# Fitting a minibinder to a streptococcal TetR family protein

The surface this binder covers is mostly helical, with a patch of aromatic and aliphatic side chains, charged residues around it, and a loop whose backbone is open to hydrogen bonding. It belongs to a Streptococcus protein containing a TetR family transcriptional regulator C-terminal domain. The 64-residue minibinder meets it with a set of strands, a helix and a loop.

Target sequence: MFQIELREQVTDNLEYISGYQLLQELLHYFSINKHFYIQLFKVVNQNDFSSYFQTYCQQLVIKIVKEYHSRPFDSETEYKLFINYHSQAIAGTIKQSLTLSDQDYQKQALLLIQLIKKNIEN

Starting binder sequence: MIRVTREEFEEYAEEYLREKARDPNVAFSFVRYDDDGNAYLFAIYFGDDDEDVDFEVVRFRLLD

The predicted pose of the binder on its target:
């Protein structure tokens, strides 16, 4: 009864956020769950979290490109390489950042957002 | 703007997160509190192949 009414309000009040905002929130979520995600990244198997997270980073880069990339790509091949290159760089950087102190993590997370902006927006 | 008590939010959020944890299309789901008395629910979905990320974000104003 209360849950049904609140569920309807939720459906009617969904908010938009940018790809950068979404990444910022995810980085914050990882920081407060740091130990758990460090352990998840250590597991290597057929469906490991590293591969799963790489797929997510790929789709995140696609969102950011749709939102902020001003120049057209010269070909579909160039587009796919651009997406793949940046998604791997982002995923790998985040994975390594989890081993940092909380202060260094926050500093690097801010710098990573700025770096992505410089590299993807044109 | 959805205005709820903290207890009402926590009850809803617990069920929301439980449901999202069982959904194979959900990559991440979590709660976020800010310093201004707001609470947020996030659900982040995988898109189709070659599509961008899909998501659900909703803000609640917590009543004292």
């Amino acid at each position: 009864m209360f849950q049904i009414e609140l569920r309807e309000q939720v459906t009617d009040n969904l908010e938009y956020i940018s790809g950068y905002q979404l990444l910022q929130e995810l980085l914050h979520y990882f920081s407060i769950n740091k130990h758990f995600y460090i352990q998840l990244f250590k597991v290597v198997n057929q469906n490991d979290f590293s591969s799963y997270f790489q797929t997510y980073c790929q789709q995140l880069v696609i969102k950011i490109v749709k939102e902020y990339h001003s120049r057209p790509f010269d070909s579909e091949t160039e587009y796919k390489l651009f997406i793949n290159y940046h998604s791997q760089a982002i995923a790998g950087t985040i994975k390594q950042s989890l081993t940092l102190s909380d202060q260094d993590y926050q500093k690097q997370a801010l710098l990573l957002i700025q770096l992505i902006k410089k590299n993807i927006e044109n | 703007m959805i205005r709820v008590t903290r207890e009402e939010f926590e009850e809803y959020a617990e069920e929301y997160l439980r449901e999202k944890a069982r959904d194979p299309n959900v990559a991440f789901s979590f709660v976020r509190y800010d310093d201004d008395g707001n609470a947020y629910l996030f659900a982040i979905y995988f898109g189709d192949d070659d599509e961008d990320v899909d998501f659900e974000v909703v803000r609640f104003r917590l009543l004292d």

All structures here are predictions, and every change in binding is a model's assessment of them rather than a measurement. Each candidate is compared with the parent sequence, meaning the best design so far. Mutations always refer to the binder.

## The loop after strand 3 and nearby strand 2

The loop mutation D48N ranks about the same as the parent sequence. The aspartate only grazes target Q59, whereas the asparagine hydrogen-bonds to it through its backbone. Neither that bond nor the removal of a negative charge brings a net gain, and D48 stays.

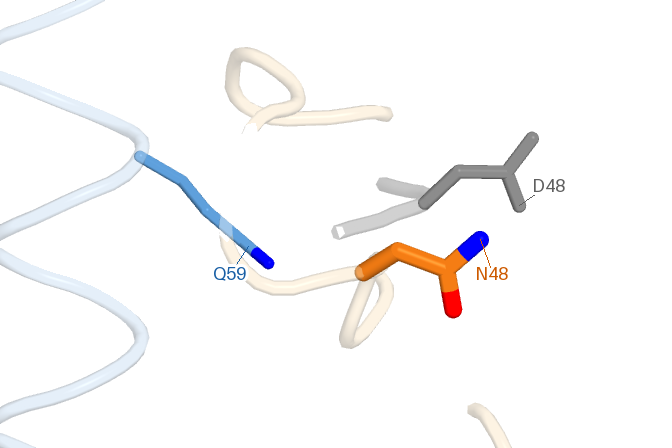
D48N beside target Q59, with the old side chain in gray, the new one in orange and the target in blue. Here and below, any dashes link polar atoms that lie close in one sampled model; only those that persist from model to model count as bonds in the text.

A27L, on strand 2, leaves the ranking essentially unchanged. Alanine has no consistent partner on the target, while the longer leucine reaches target Y56. An added hydrophobic contact does not automatically improve a design, and this one is not carried forward.

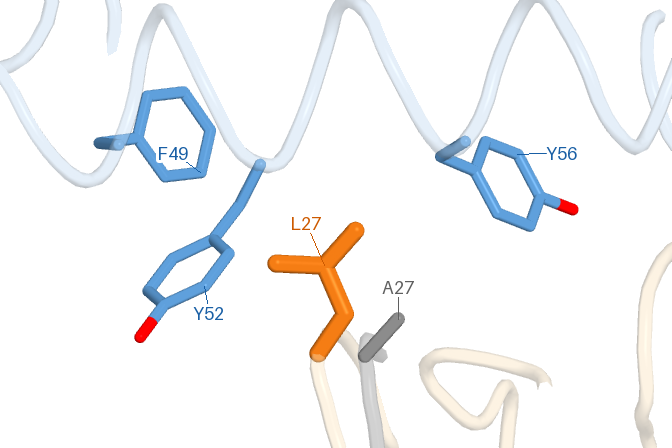
A27L with target residues F49, Y52 and Y56.

In the loop, D52E is computed to be favorable. Both acids lie against target I62 and K63 and form a salt bridge with K66, although glutamate no longer rests against that lysine. Nearby, the backbone of binder D48 gains a hydrogen bond to target Q59, binder V53 reaches target L60, and binder F55 reaches target L22. The extra methylene may let the loop settle more comfortably while preserving the charge pair. This candidate becomes the parent sequence.

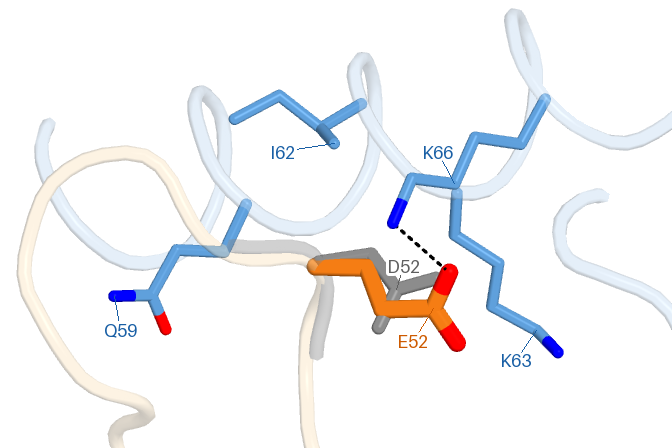
D52E with target residues Q59, I62, K63 and K66.

The adjacent mutation V53T ranks better. Threonine keeps valine's contacts with target Y56, Q59 and K63, including the bond between its own backbone and that of Q59, but gives up L22 and L60. Elsewhere, binder F46, F55 and V58 pick up target T55, Y16 and N13, respectively, while binder Y12 loses target Q3 and F55 loses L22. Exchanging a methyl for a hydroxyl may suit these partly polar surroundings, though the mixed changes point to no single cause. T53 joins E52 in the parent sequence.

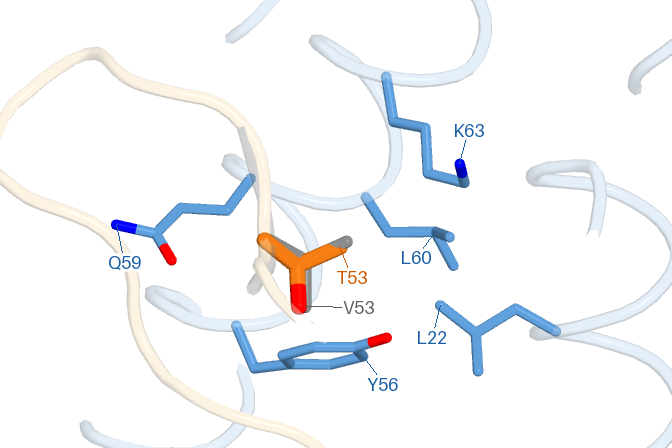
V53T among target residues L22, Y56, Q59, L60 and K63.

## The helix, loop and strand around the perimeter

Y12F, in the binder's helix, makes no appreciable difference to the calculation. Phenylalanine covers target L6, R7 and V10 as tyrosine does, and also touches Q3. The ring therefore seems to supply the contact with little help from the hydroxyl. The parent sequence keeps Y12.

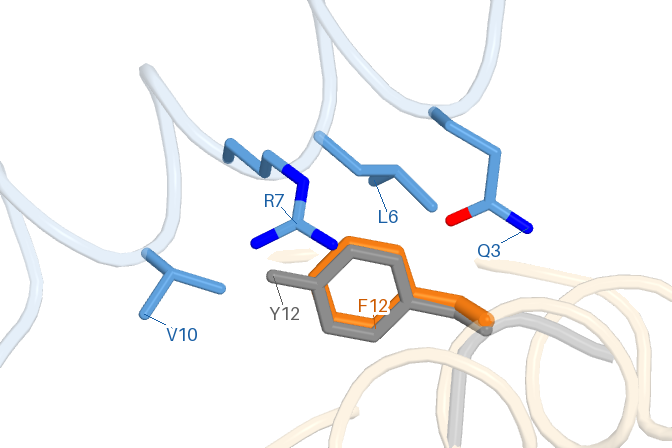
Y12F with target residues Q3, L6, R7 and V10.

Back in the loop, D48E ranks level with the parent sequence. Either residue hydrogen-bonds to target Q59 through its backbone, which does not call for a longer side chain. With aspartate, asparagine and glutamate all faring alike, this position appears tolerant of modest polar changes. D48 is retained.

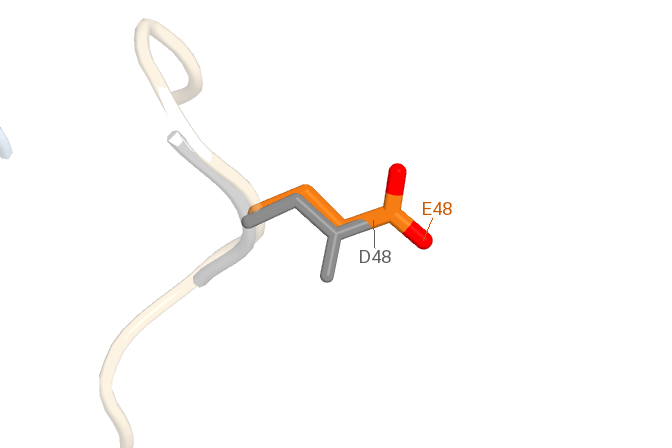
D48E, with no target residue near enough to be drawn.

The calculation disfavors V57N, on strand 4. Valine pairs its backbone with that of target E15 and leans on I17 in the target's loop. Asparagine keeps both interactions and adds a side-chain hydrogen bond to the E15 backbone, but binder V58 loses target N13 and binder F60 loses target L6. Beta-branched valine generally suits a strand better than asparagine, so the new bond may come at the expense of the strand's fit. V57 stays.

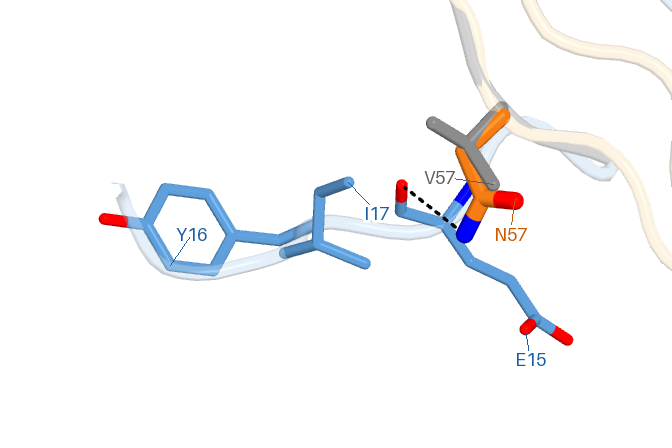
V57N alongside target residues E15, Y16 and I17.

## The face against the target's helices

F46D, just after strand 3, ranks far worse than the parent sequence. The phenyl ring lies across target Y52, T55 and Y56. Aspartate touches and hydrogen-bonds to Y52 but loses the others, and the backbone bond from binder D48 to target Q59 also disappears. A small charged group is probably a poor substitute for a broad nonpolar surface beside these tyrosines, and the mutation is dropped.

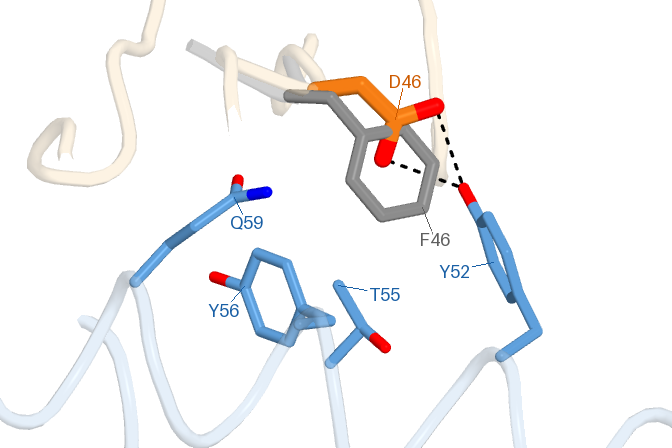
F46D with target residues Y52, T55, Y56 and Q59.

On strand 2, R32Y is computed to be strongly unfavorable. Arginine runs along target E25 and H28 and forms a salt bridge with the glutamate. The model cannot place the tyrosine candidate reliably, so its contacts are unknown. Losing a flexible, positively charged partner for E25 is a plausible explanation, and R32 is kept.

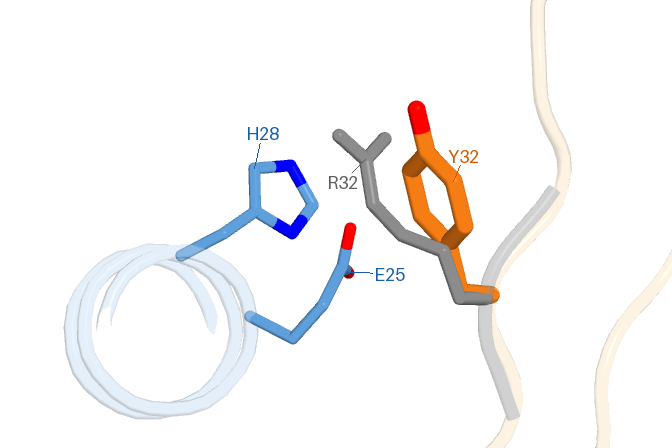
R32Y laid onto the pose of the parent sequence, with target E25 and H28.

F30Y, on the same strand, is heavily disfavored by the calculation. Binder F30 sits against target E25 and Y29, whereas tyrosine retains only Y29. The contact change is modest for so large a penalty. The hydroxyl may lack room or be buried without a partner, but the contacts do not establish either. The binder keeps its phenylalanine.

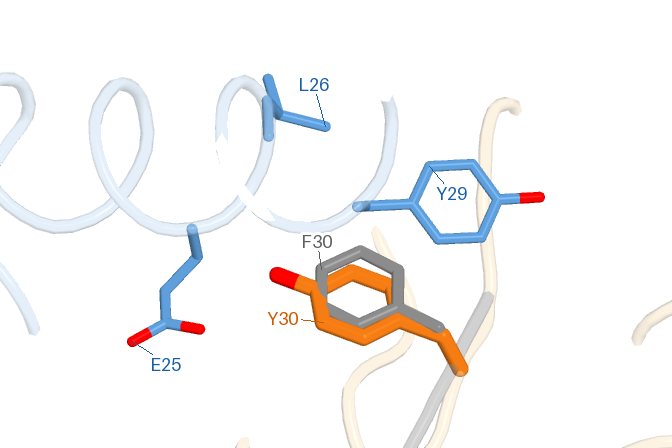
Binder mutation F30Y with target residues E25, L26 and Y29.

With F28M, also on strand 2, the candidate ranks much worse. Binder F28 nestles among the target's L26, F30, F49, F53 and Y56. Methionine still touches target L26 and F30 and picks up Y29, but loses F49, F53 and Y56, while the binder's own F30 parts from target E25. Hydrophobicity alone seems insufficient here, probably because a slender, flexible chain cannot fill the pocket as a flat ring does. F28 remains.

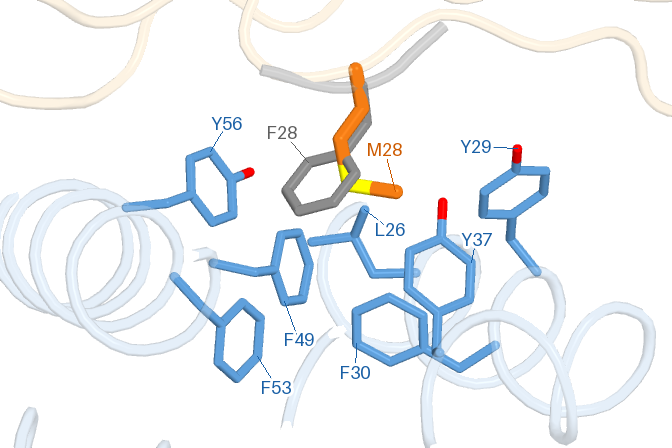
F28M among target residues L26, Y29, F30, Y37, F49, F53 and Y56.

## Hydrophobic contacts from strands 4 and 2

F55V, on strand 4, is favored by the calculation. Phenylalanine contacts target Y16, I17 and K63, while valine keeps I17 and trades the others for L22. Binder Y12 also regains target Q3, and the backbone of binder E51 gains a hydrogen bond to target Q59. A compact, strand-friendly side chain may fit better against the aliphatic I17 and L22 and allow the neighboring loop to adjust. The parent sequence now carries D52E+V53T+F55V.

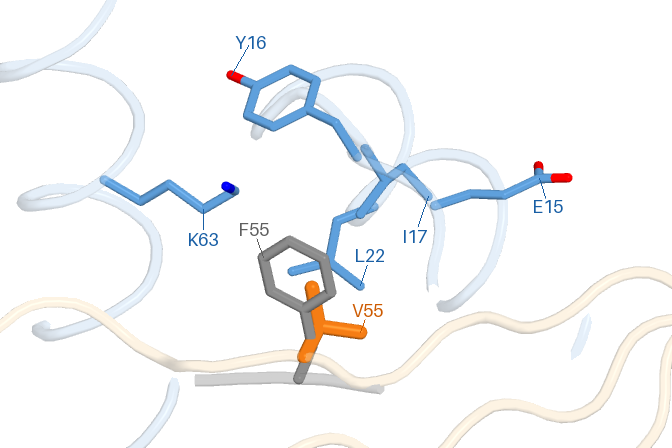
F55V with target residues E15, Y16, I17, L22 and K63.

F28Y, on strand 2, ranks far worse than this new parent sequence. The phenylalanine is enclosed by target L26, F30, Y37, F49, F53 and Y56, and no dependable arrangement emerges for the complex with tyrosine. A hydroxyl could crowd this largely nonpolar pocket or be costly to strip of water. Taken with the methionine result, this suggests a site sensitive to both shape and polarity, so F28 stays.

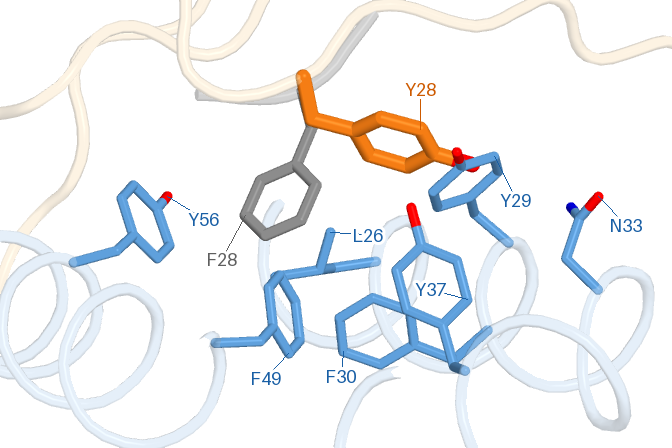
F28Y laid onto the pose of the parent sequence, with target residues including L26, F30, Y37, F49 and Y56.

## Charged patches and the binder's N-terminus

The loop mutation E51L is computed to be unfavorable. Glutamate forms a salt bridge with target K66 and bonds through its backbone to Q59. Leucine makes neither interaction and only brushes target Q59 and I62, and a hydrogen bond that binder T53 makes to target Y56 in the parent sequence is lost too. The charge pair may help hold the whole loop in position. E51 is retained.

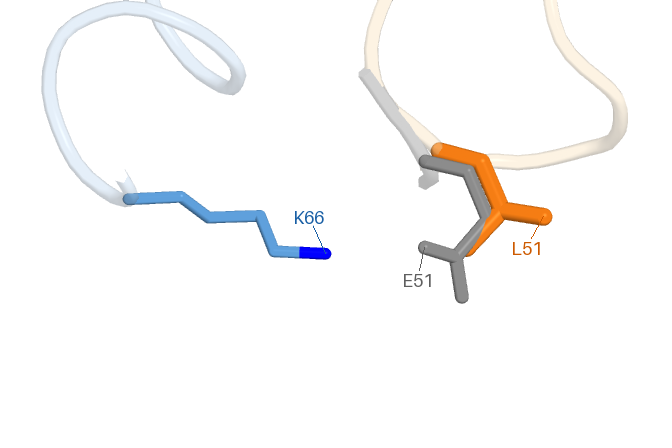
E51L near target K66.

In the binder's helix, E19D ranks on a par with the parent sequence. The shorter aspartate still makes the salt bridge that glutamate forms with target R7, so either length appears to be accommodated. The mutation is not adopted.

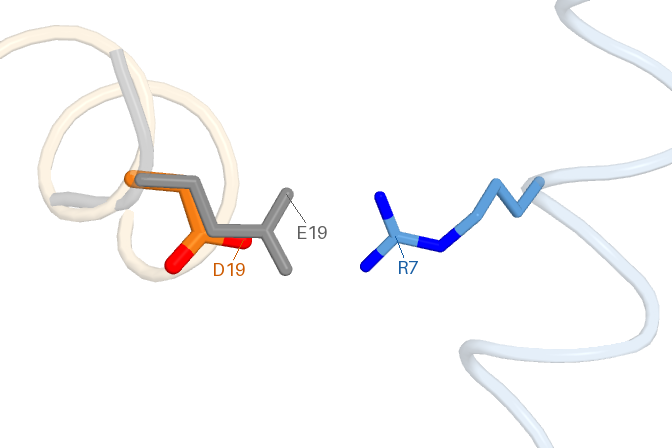
E19D beside target R7.

At the N-terminus, M1L is neither favored nor disfavored. Methionine and leucine both make only glancing contact with target N13. A backbone hydrogen bond from binder A27 to target Y52 disappears elsewhere, without evident cost. M1 stays in place.

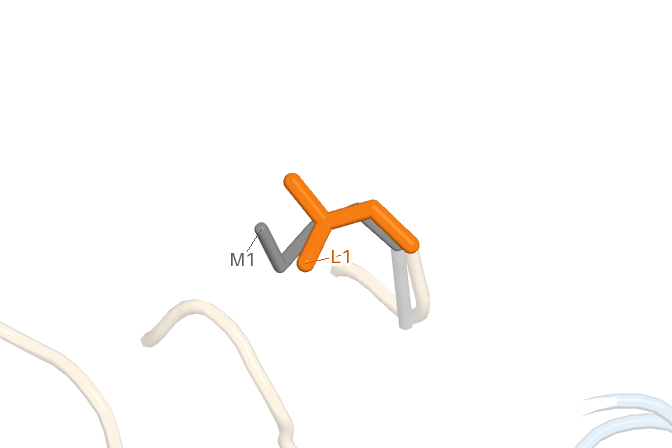
M1L, with no target residue close enough to appear.

E19Y, in the helix, is computed to be roughly neutral. Tyrosine gives up the salt bridge with target R7 and finds no stable contact in its place. That bridge apparently contributes little, perhaps because water competes well for both charges, which shows why each charge pair needs its own test. The parent sequence keeps E19.

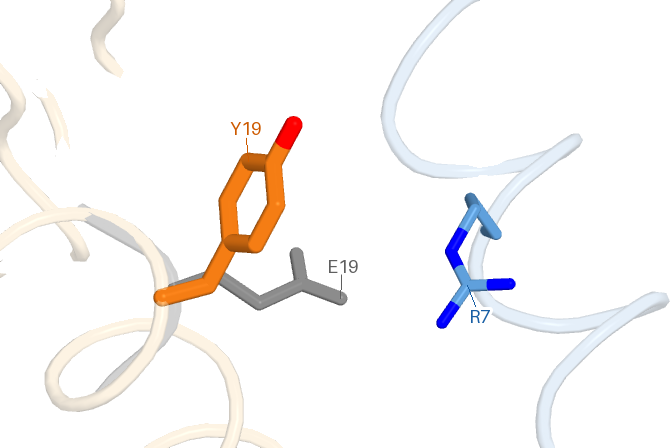
E19Y beside target R7.

On strand 3, F42R is strongly disfavored. Phenylalanine rests against target I17 and E25, and the arginine candidate yields no trustworthy placement from which to read contacts. Although arginine could in principle pair with E25, the site probably depends on the ring's nonpolar surface, and binder R32 already supplies a countercharge. F42 is kept.

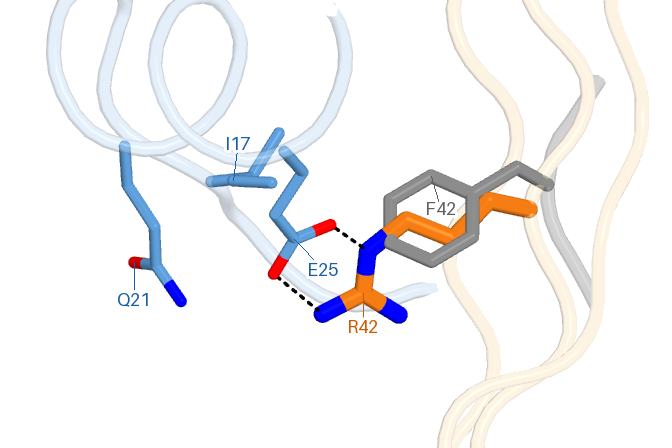
F42R laid onto the pose of the parent sequence, with target I17, Q21 and E25.

## The interface as a whole

The best design in the series carries D52E+V53T+F55V. It ranks far better than the starting binder, and its interface is predicted with confidence.

Final binder sequence: MIRVTREEFEEYAEEYLREKARDPNVAFSFVRYDDDGNAYLFAIYFGDDDEETDVEVVRFRLLD

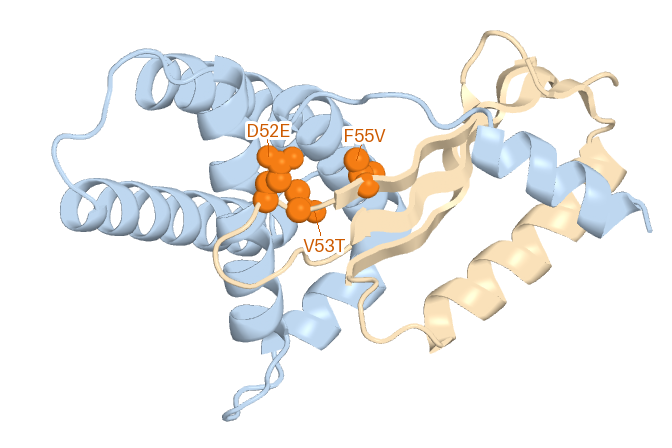
The whole final complex, with the target in pale blue, the binder in pale orange and the side chains that differ from the start as orange spheres.

Against this target, the predictions favor phenylalanines at binder positions 28, 30, 42 and 46. F28 fills the aromatic pocket, binder F30 covers target E25 and Y29, F42 meets target I17 and E25, and F46 spans target Y52, T55 and Y56. Beside them, the model prefers arginine at binder position 32 to pair with target E25, and glutamate at 51 to pair with target K66.

In the loop and strand 4, the calculation favors glutamate at binder position 52 against target I62 and K63, threonine at 53 by target Y56 and Q59, and compact valines at 55 and 57 against target I17. Backbone hydrogen bonds to target Q59 and E15 accompany this fit. Binder positions 1, 12, 19, 27 and 48 tolerate the mutations tried without benefiting from them.

The predictions argue against adding a hydroxyl at binder position 28 or 30, replacing the ring at 28 with a flexible chain, putting a charge in place of the ring at 42 or 46, or removing the charge at 32 or 51. They also discourage trading nonpolar fit for an extra hydrogen bond, as at positions 46 and 57.